Interviewer: The binder covers a long helical face of tubulin-specific chaperone A from diatoms (Bacillariophyta), along with part of its acidic tail.

The target's sequence is: MPLRNKGTTDPEKQLKIKASACKRLAKEAGYYEKEVKENEGKLAKMKADGRDPYDIKKFEEVLGESYMMVPDSKARLKKALEDLSLFLKNNSNVLDPESESMSEAKSIVATHSENDKETNDVDETKLDDLEEGEDF

The starting 87-residue minibinder is: GFYEEILEEAEELLEGLREYARGADEEEREFVEVLYRAAKRIRRFVEDAEDVAEYGGSEELAREEREMAERYREFLRQLRRLYRELQ

Here is the predicted structure of the unmutated complex.
Amino acid sequence: MPLRNKGTTDPEKQLKIKASACKRLAKEAGYYEKEVKENEGKLAKMKADGRDPYDIKKFEEVLGESYMMVPDSKARLKKALEDLSLFLKNNSNVLDPESESMSEAKSIVATHSENDKETNDVDETKLDDLEEGEDF
Amino acid sequence: GFYEEILEEAEELLEGLREYARGADEEEREFVEVLYRAAKRIRRFVEDAEDVAEYGGSEELAREEREMAERYREFLRQLRRLYRELQ
Repeated sequence: MPLRNKGTTDPEKQLKIKASACKRLAKEAGYYEKEVKENEGKLAKMKADGRDPYDIKKFEEVLGESYMMVPDSKARLKKALEDLSLFLKNNSNVLDPESESMSEAKSIVATHSENDKETNDVDETKLDDLEEGEDF
Repeated sequence: GFYEEILEEAEELLEGLREYARGADEEEREFVEVLYRAAKRIRRFVEDAEDVAEYGGSEELAREEREMAERYREFLRQLRRLYRELQ
């Protein structure tokens, strides 16, 4: 078994991590977009209801940070997709073409190549990465 | 380490928010929920960013992930300041 070094020892592990990063960044961008819209609605209602201006300011501060995360997540997704695509191209001879990781990686690249040509929001109603069941 | 420090900050804030929520009224609870969700997302992103930085095989991608983690740390610290104002 090869020893781990600088992240190049196991190309199948690298493939999994690169594909997972793309999936995560796409879901994160969708989460932030939904969160911004929900919080805009909450903020509008707070203003219409005459809530304490200090409370409104606190919500505005969190919302402002969420706005900044949307473009950052999308920019990083683009770079992660380029990294994954290049890895597939350069390492096809050492990767198992029938693995689940390969199938997933190809699906991710295909999906987001179409998104580059035609903007497509994350419209899935089920976002499985949210932690459910954690007590609040 | 850098990532571990951020994760510790996130866990501490999440624990504090859970404890505070037990006694919060409806309006306070609404705001606590916003802080809690943001901190949970930061924790998750930082956990995954560490894996990409260490095992992803790209020094450029690792640098990008660290840069984003730095922005998440600043956001987390702002969330913590807002939480302290509730106390």

What is that surface like?

Designer: It is rich in charged side chains, with nonpolar ones such as Ile17, Phe59, Val62 and Phe136 among them. All structures and binding outcomes here come from computer prediction, and none from laboratory measurement. Each mutant is compared with the reference, the best binder so far.

Interviewer: What does changing the binder's glutamate 65 to glutamine do?

Designer: Predicted affinity is essentially unchanged. In the binder's third helix, Glu65 forms a salt bridge with the target's Arg76, which neutral glutamine only grazes. That charge pair seems dispensable, and the starting design remains the reference.

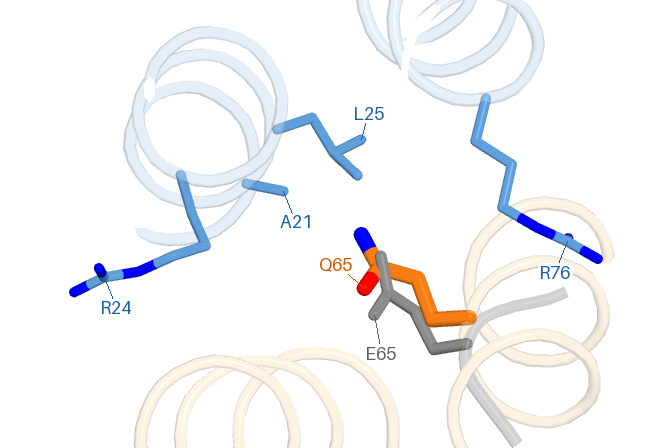
Glutamate 65 to glutamine near the target's Ala21, Arg24, Leu25 and Arg76, with the old side chain gray, the new one orange and target residues blue. Here and below, any dashes link polar atoms that lie close in one sampled model; a bond that most other predictions lack is treated as absent in the text.

Interviewer: And serine 58 to phenylalanine, in the loop between the second and third helices?

Designer: The modelled interface is no better or worse. Serine hardly reaches the target, whereas the ring rests on its Gln14, Ile17 and Lys18. However, the binder's Gly56 loses a backbone hydrogen bond to Lys18, perhaps cancelling the gain. Serine stays.

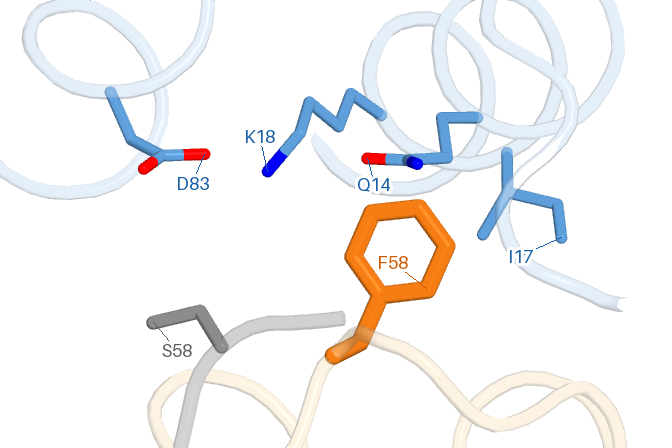
Serine 58 to phenylalanine, with the target's Gln14, Ile17, Lys18 and Asp83.

Interviewer: What about glutamate 27 to aspartate, in the second helix?

Designer: Predicted binding holds steady. The shorter acid gives up packing against the target's Arg51 but keeps the salt bridge. The reference stands.

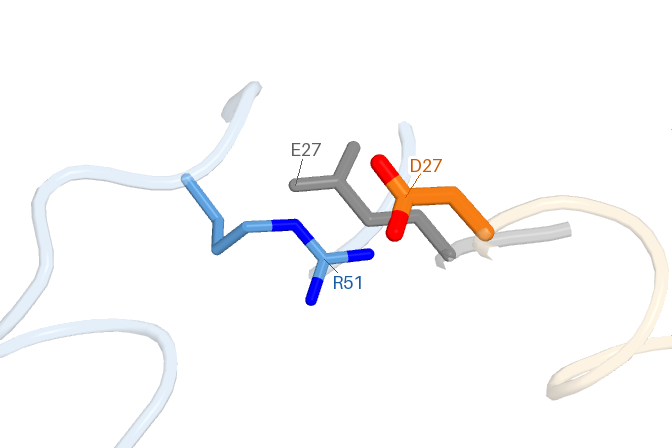
Glutamate 27 to aspartate beside the target's Arg51.

Interviewer: Suppose we combine arginine 43 to leucine, aspartate 51 to glutamate and glutamate 85 to histidine.

Designer: Predicted affinity stays level. The first two positions only brush the target, Glu85 hydrogen-bonds to its Tyr54, and none of the replacements makes lasting contact. These positions look peripheral, and the mutations are dropped.

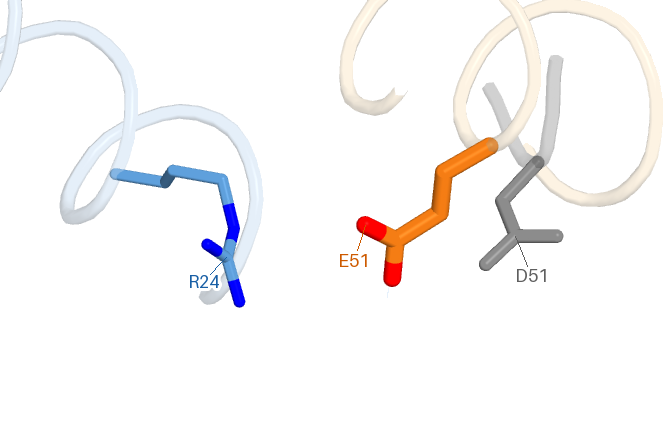
Aspartate 51 to glutamate, with the target's Arg24.

Interviewer: How about phenylalanine 45 to leucine, tyrosine 55 to methionine and serine 58 to asparagine?

Designer: Predicted affinity rises sharply, and this mutant becomes the reference. In the second helix, Phe45 lies against the target's Arg24, Leu25, Glu28 and Arg76, while leucine sits against Glu28, Tyr31 and Tyr32. Tyr55 packs on the target's Lys13 and Ile17; methionine covers Lys16, Ile17 and Ser20, with a backbone hydrogen bond to Lys13. Asn58 adds packing and a hydrogen bond to the target's Gln14.

The binder's Arg41 also gains a salt bridge to the target's Glu38, though Asp48 loses its bridge to Arg24. Shedding bulky rings may let the helices settle more snugly, but no one mutation can take the credit.

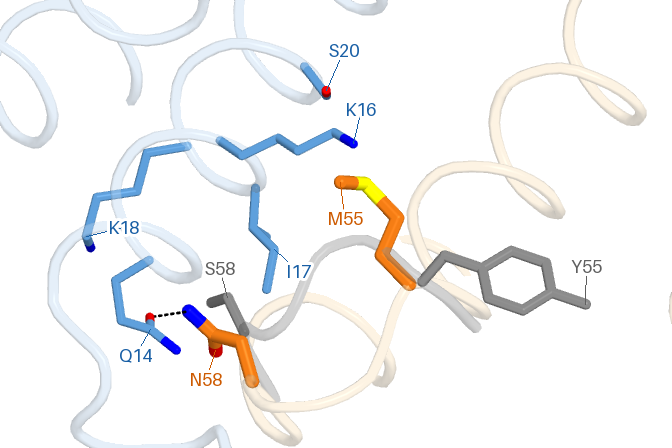
Tyrosine 55 to methionine and serine 58 to asparagine, with the old binder laid onto the new pose, near the target's Gln14, Lys16, Ile17, Lys18 and Ser20.

Interviewer: What follows from phenylalanine 31 to tyrosine, valine 52 to alanine and glutamate 85 to asparagine?

Designer: The modelled interface deteriorates badly, so none is kept. Tyrosine retains the ring's contacts with the target's Lys58, Phe59 and Val62, although its hydroxyl may be awkward there. Val52 fits against the target's Ser20, Ala21 and Arg24, while alanine scarcely reaches Arg24. Position 85 has little contact to lose. The missing valine packing is a plausible cause, but it isn't isolated.

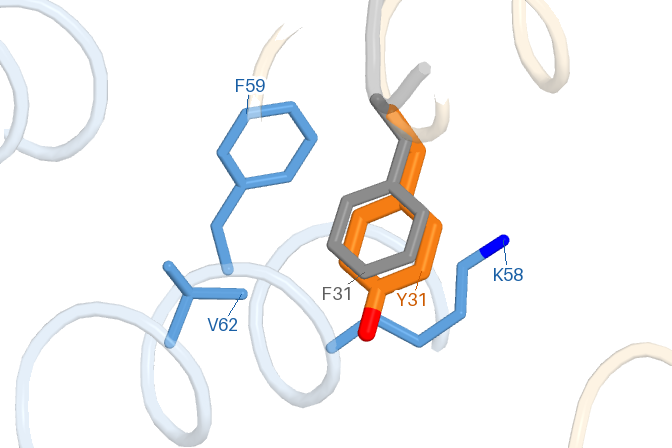
Phenylalanine 31 to tyrosine against the target's Lys58, Phe59 and Val62.

Interviewer: And methionine 68 to serine?

Designer: That mutant is predicted to bind far more weakly and is discarded. From the third helix, Met68 stretches across the target's Arg24, Leu25 and Arg76, and serine keeps only Arg76. This single mutation suggests that the site needs a long nonpolar side chain to fill it.

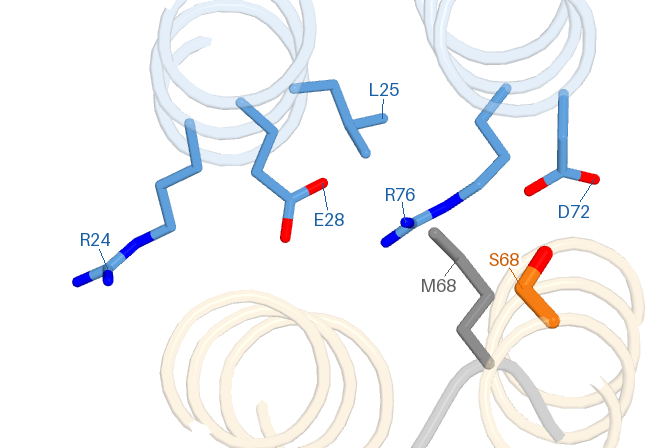
Methionine 68 to serine among the target's Arg24, Leu25, Glu28, Asp72 and Arg76.

Interviewer: What happens with lysine 40 to arginine, alanine 49 to glutamate and methionine 68 to glutamine?

Designer: Predicted affinity falls steeply, and the reference stands. On the target's tail, arginine trades lysine's backbone hydrogen bond at Glu131 for one at Glu134 and adds a salt bridge with Asp135. But Glu49 loses alanine's packing on the target's Arg24, and Gln68, like serine, retains only Arg76. Glutamine is nearly methionine's length, so polarity may matter too, though the other mutations cloud that reading.

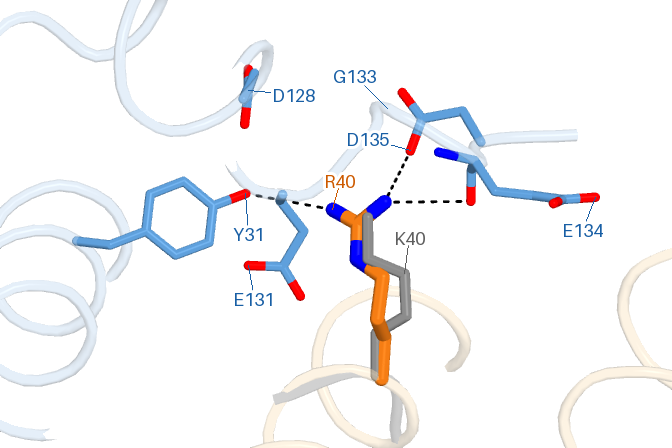
Lysine 40 to arginine, with the old binder laid onto the new pose, near the target's Tyr31, Glu131, Glu134 and Asp135.

Interviewer: Take phenylalanine 31 to valine, methionine 55 to leucine and leucine 82 to phenylalanine.

Designer: Much weaker binding is predicted, and all are left behind. Valine abandons the target's Lys58, Phe59 and Val62. Leu55 keeps the target's Lys16 and Ile17 but loses Ser20 and the hydrogen bond to Lys13. Phe82 reaches Lys58 and Val62 in place of Glu61, apparently without making up for those losses.

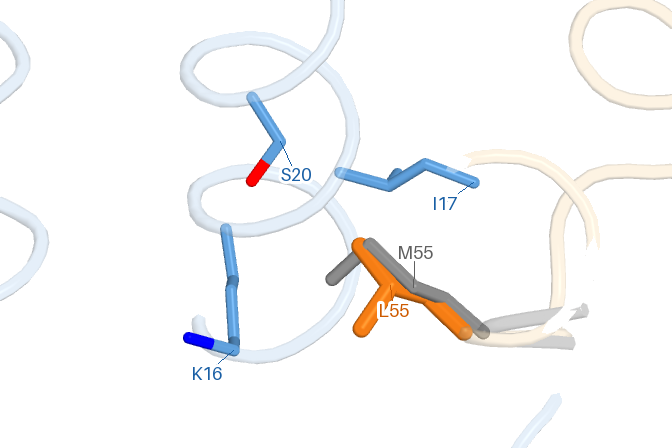
Methionine 55 to leucine beside the target's Lys16, Ile17 and Ser20.

Interviewer: What about tyrosine 72 to asparagine, in the third helix?

Designer: The modelled interface improves, making this the new reference. Tyrosine hydrogen-bonds to the target's Arg24 and Glu28 and packs against them and Met69. Asparagine sheds that packing and hydrogen-bonds to Glu28 and Tyr32. Elsewhere, salt bridges form from the binder's Arg41 to the target's Glu35 and from Glu67 to Arg76, while Met68 moves off Arg24 and Leu25. A compact amide probably fits this polar spot better than a large ring.

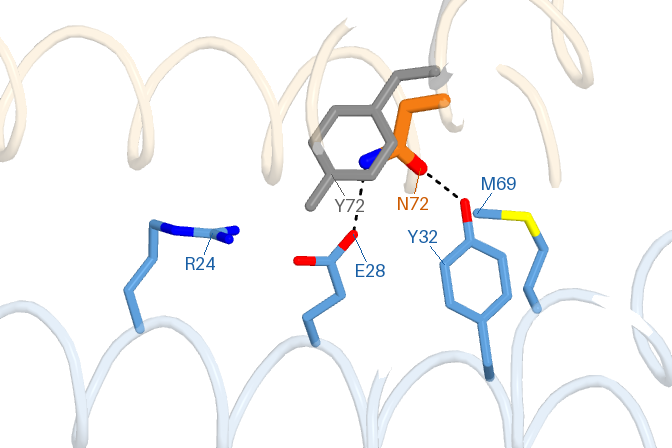
Tyrosine 72 to asparagine among the target's Arg24, Glu28, Tyr32 and Met69.

Interviewer: And alanine 38 to valine, valine 52 to isoleucine and glutamine 78 to valine?

Designer: Predicted affinity hardly moves. Val38 presses on the target's Glu35, which alanine only skims, Ile52 extends valine's contacts to Ile17, and Val78 meets Glu65 as glutamine does. The binder's Ala49 loses its packing and Arg41 its bridge to Glu38, possibly offsetting the extra contact. The reference stays.

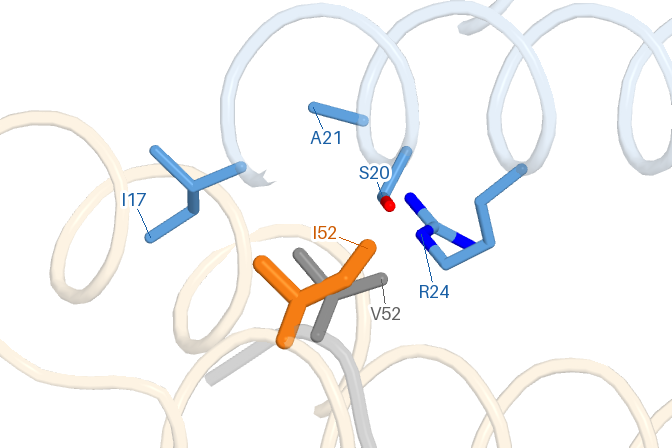
Valine 52 to isoleucine against the target's Ile17, Ser20, Ala21 and Arg24.

Interviewer: How does glutamate 27 to aspartate fare alongside arginine 44 to glutamate and glutamine 78 to valine?

Designer: The modelled interface is about as good as before, so nothing carries forward. Positions 27 and 78 keep their partners. Arg44 rests on the target's Tyr31, near the positive Lys27. Glutamate adds a hydrogen bond to Tyr31 but lies near the negative Glu131, seemingly exchanging one repulsion for another.

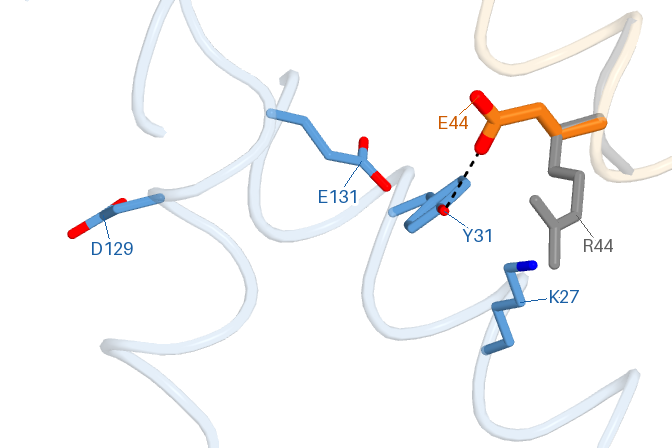
Arginine 44 to glutamate near the target's Lys27, Tyr31, Asp129 and Glu131.

Interviewer: And glutamate 27 to aspartate alone, on this reference?

Designer: Predicted binding is unchanged. Both acids pack and pair with the target's Arg51, and both sit near its like-charged Asp55. Either length appears to serve, and glutamate stays.

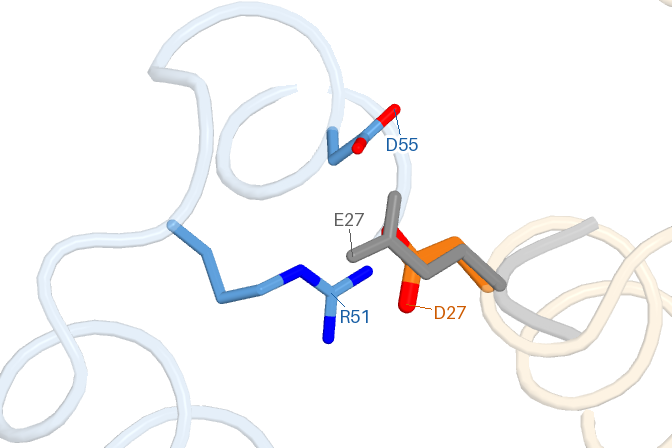
Glutamate 27 to aspartate, with the target's Arg51 and Asp55.

Interviewer: What of leucine 61 to tyrosine, glutamate 65 to alanine and arginine 81 to lysine?

Designer: Predicted affinity neither rises nor falls appreciably. Tyrosine keeps leucine's contacts with the target's Ile17, Lys18 and Ala21, adding Ala80 and a hydrogen bond to Asp83. Ala65 and Lys81 give up salt bridges to the target's Arg24 and Glu61, though the binder's Glu64 takes over at Arg24. Gains and losses may balance, and the reference holds.

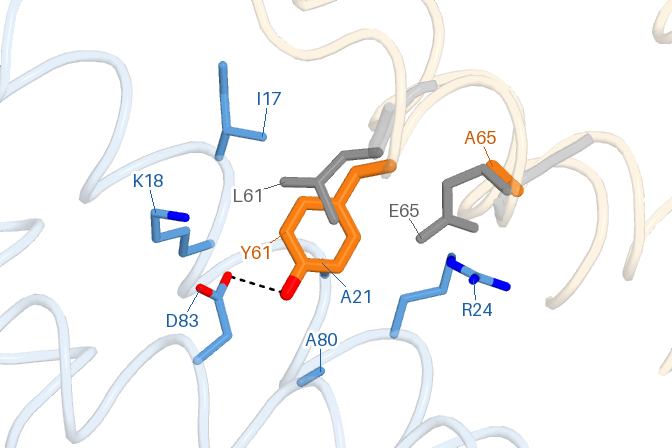
Leucine 61 to tyrosine and glutamate 65 to alanine, with the target's Ile17, Lys18, Ala21, Arg24, Ala80 and Asp83.

Interviewer: Consider isoleucine 42 to leucine, glutamate 59 to aspartate and leucine 82 to histidine.

Designer: The mutant is predicted to bind about equally well and is not adopted. Position 42 just grazes the target's Tyr32 either way, and 59 makes no stable contact. His82 leaves the target's Glu61 for Val62 and a hydrogen bond to Glu65, while the binder's Arg81 loses its salt bridge, perhaps an even trade.

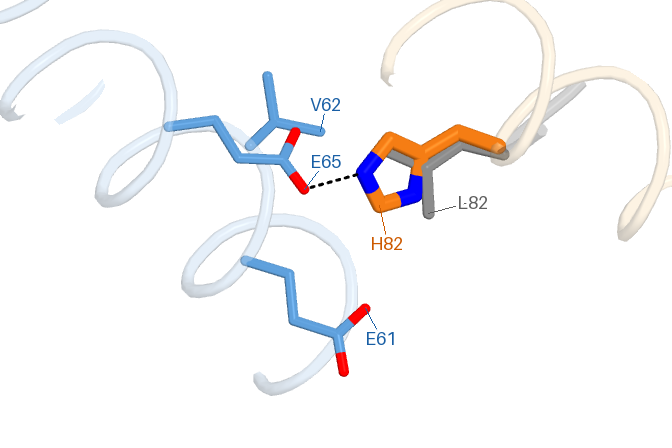
Leucine 82 to histidine near the target's Glu61, Val62 and Glu65.

Interviewer: And alanine 38 to glycine, alanine 49 to glutamate and methionine 68 to leucine?

Designer: Predicted affinity falls drastically. In the reference, Ala38 skims the target's Glu35, Ala49 touches Arg24, and Met68 lies against Glu28, Ser73 and Arg76. The mutant has no reliable modelled placement, so contacts cannot explain the fall. Glycine can loosen a helix and branched leucine may not fit where methionine does, but that is conjecture.

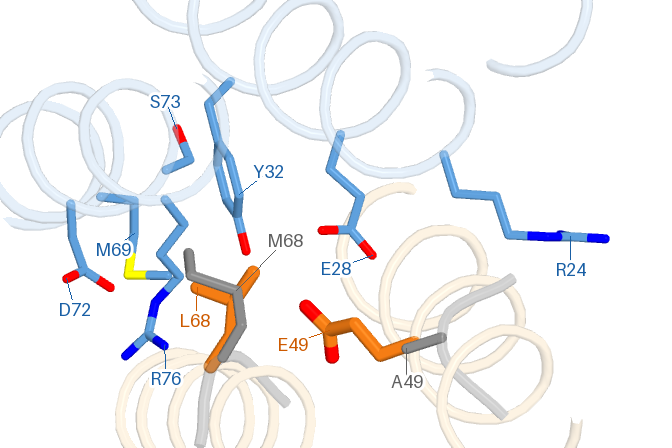
Methionine 68 to leucine and alanine 49 to glutamate, with the target's Arg24, Glu28, Tyr32, Met69, Ser73 and Arg76.

Interviewer: Which design comes out best?

Designer: The one carrying phenylalanine 45 to leucine, tyrosine 55 to methionine, serine 58 to asparagine and tyrosine 72 to asparagine. It is predicted to bind far more tightly than the start, with a confidently modelled interface.

Its sequence is: GFYEEILEEAEELLEGLREYARGADEEEREFVEVLYRAAKRIRRLVEDAEDVAEMGGNEELAREEREMAERNREFLRQLRRLYRELQ

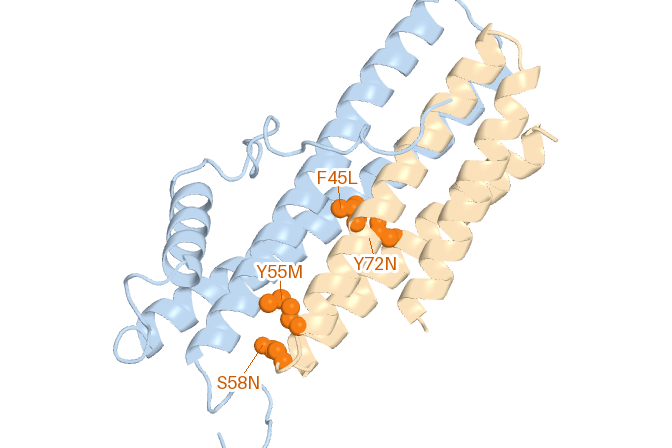
The whole final complex, with the target pale blue, the binder pale orange and side chains that differ from the start as orange spheres.

Interviewer: So what does this target want from a binder?

Designer: The predictions favor methionine at binder position 68 and a small amide at 72, facing the target's Glu28 and Tyr32. Those have the clearest support, from single mutations. They also favor Leu45, Met55 and Asn58 as a group. Less directly, they point to phenylalanine at 31 against the target's Phe59 and Val62, valine or isoleucine at 52, and alanine at 49.

Around that core, either acid at 27 pairs with the target's Arg51, the binder's Arg37, Lys40 and Arg41 meet acidic residues, and its first two helices hold the tail's Phe136. Positions 65 and 78 appear tolerant.

The predictions argue against a small polar residue at 68 and, more tentatively, against other replacements there, glutamate at 49, or shrinking 31 or 52. Extra contacts at the edges bring no clear predicted gain, so fit along the central helices seems to matter more.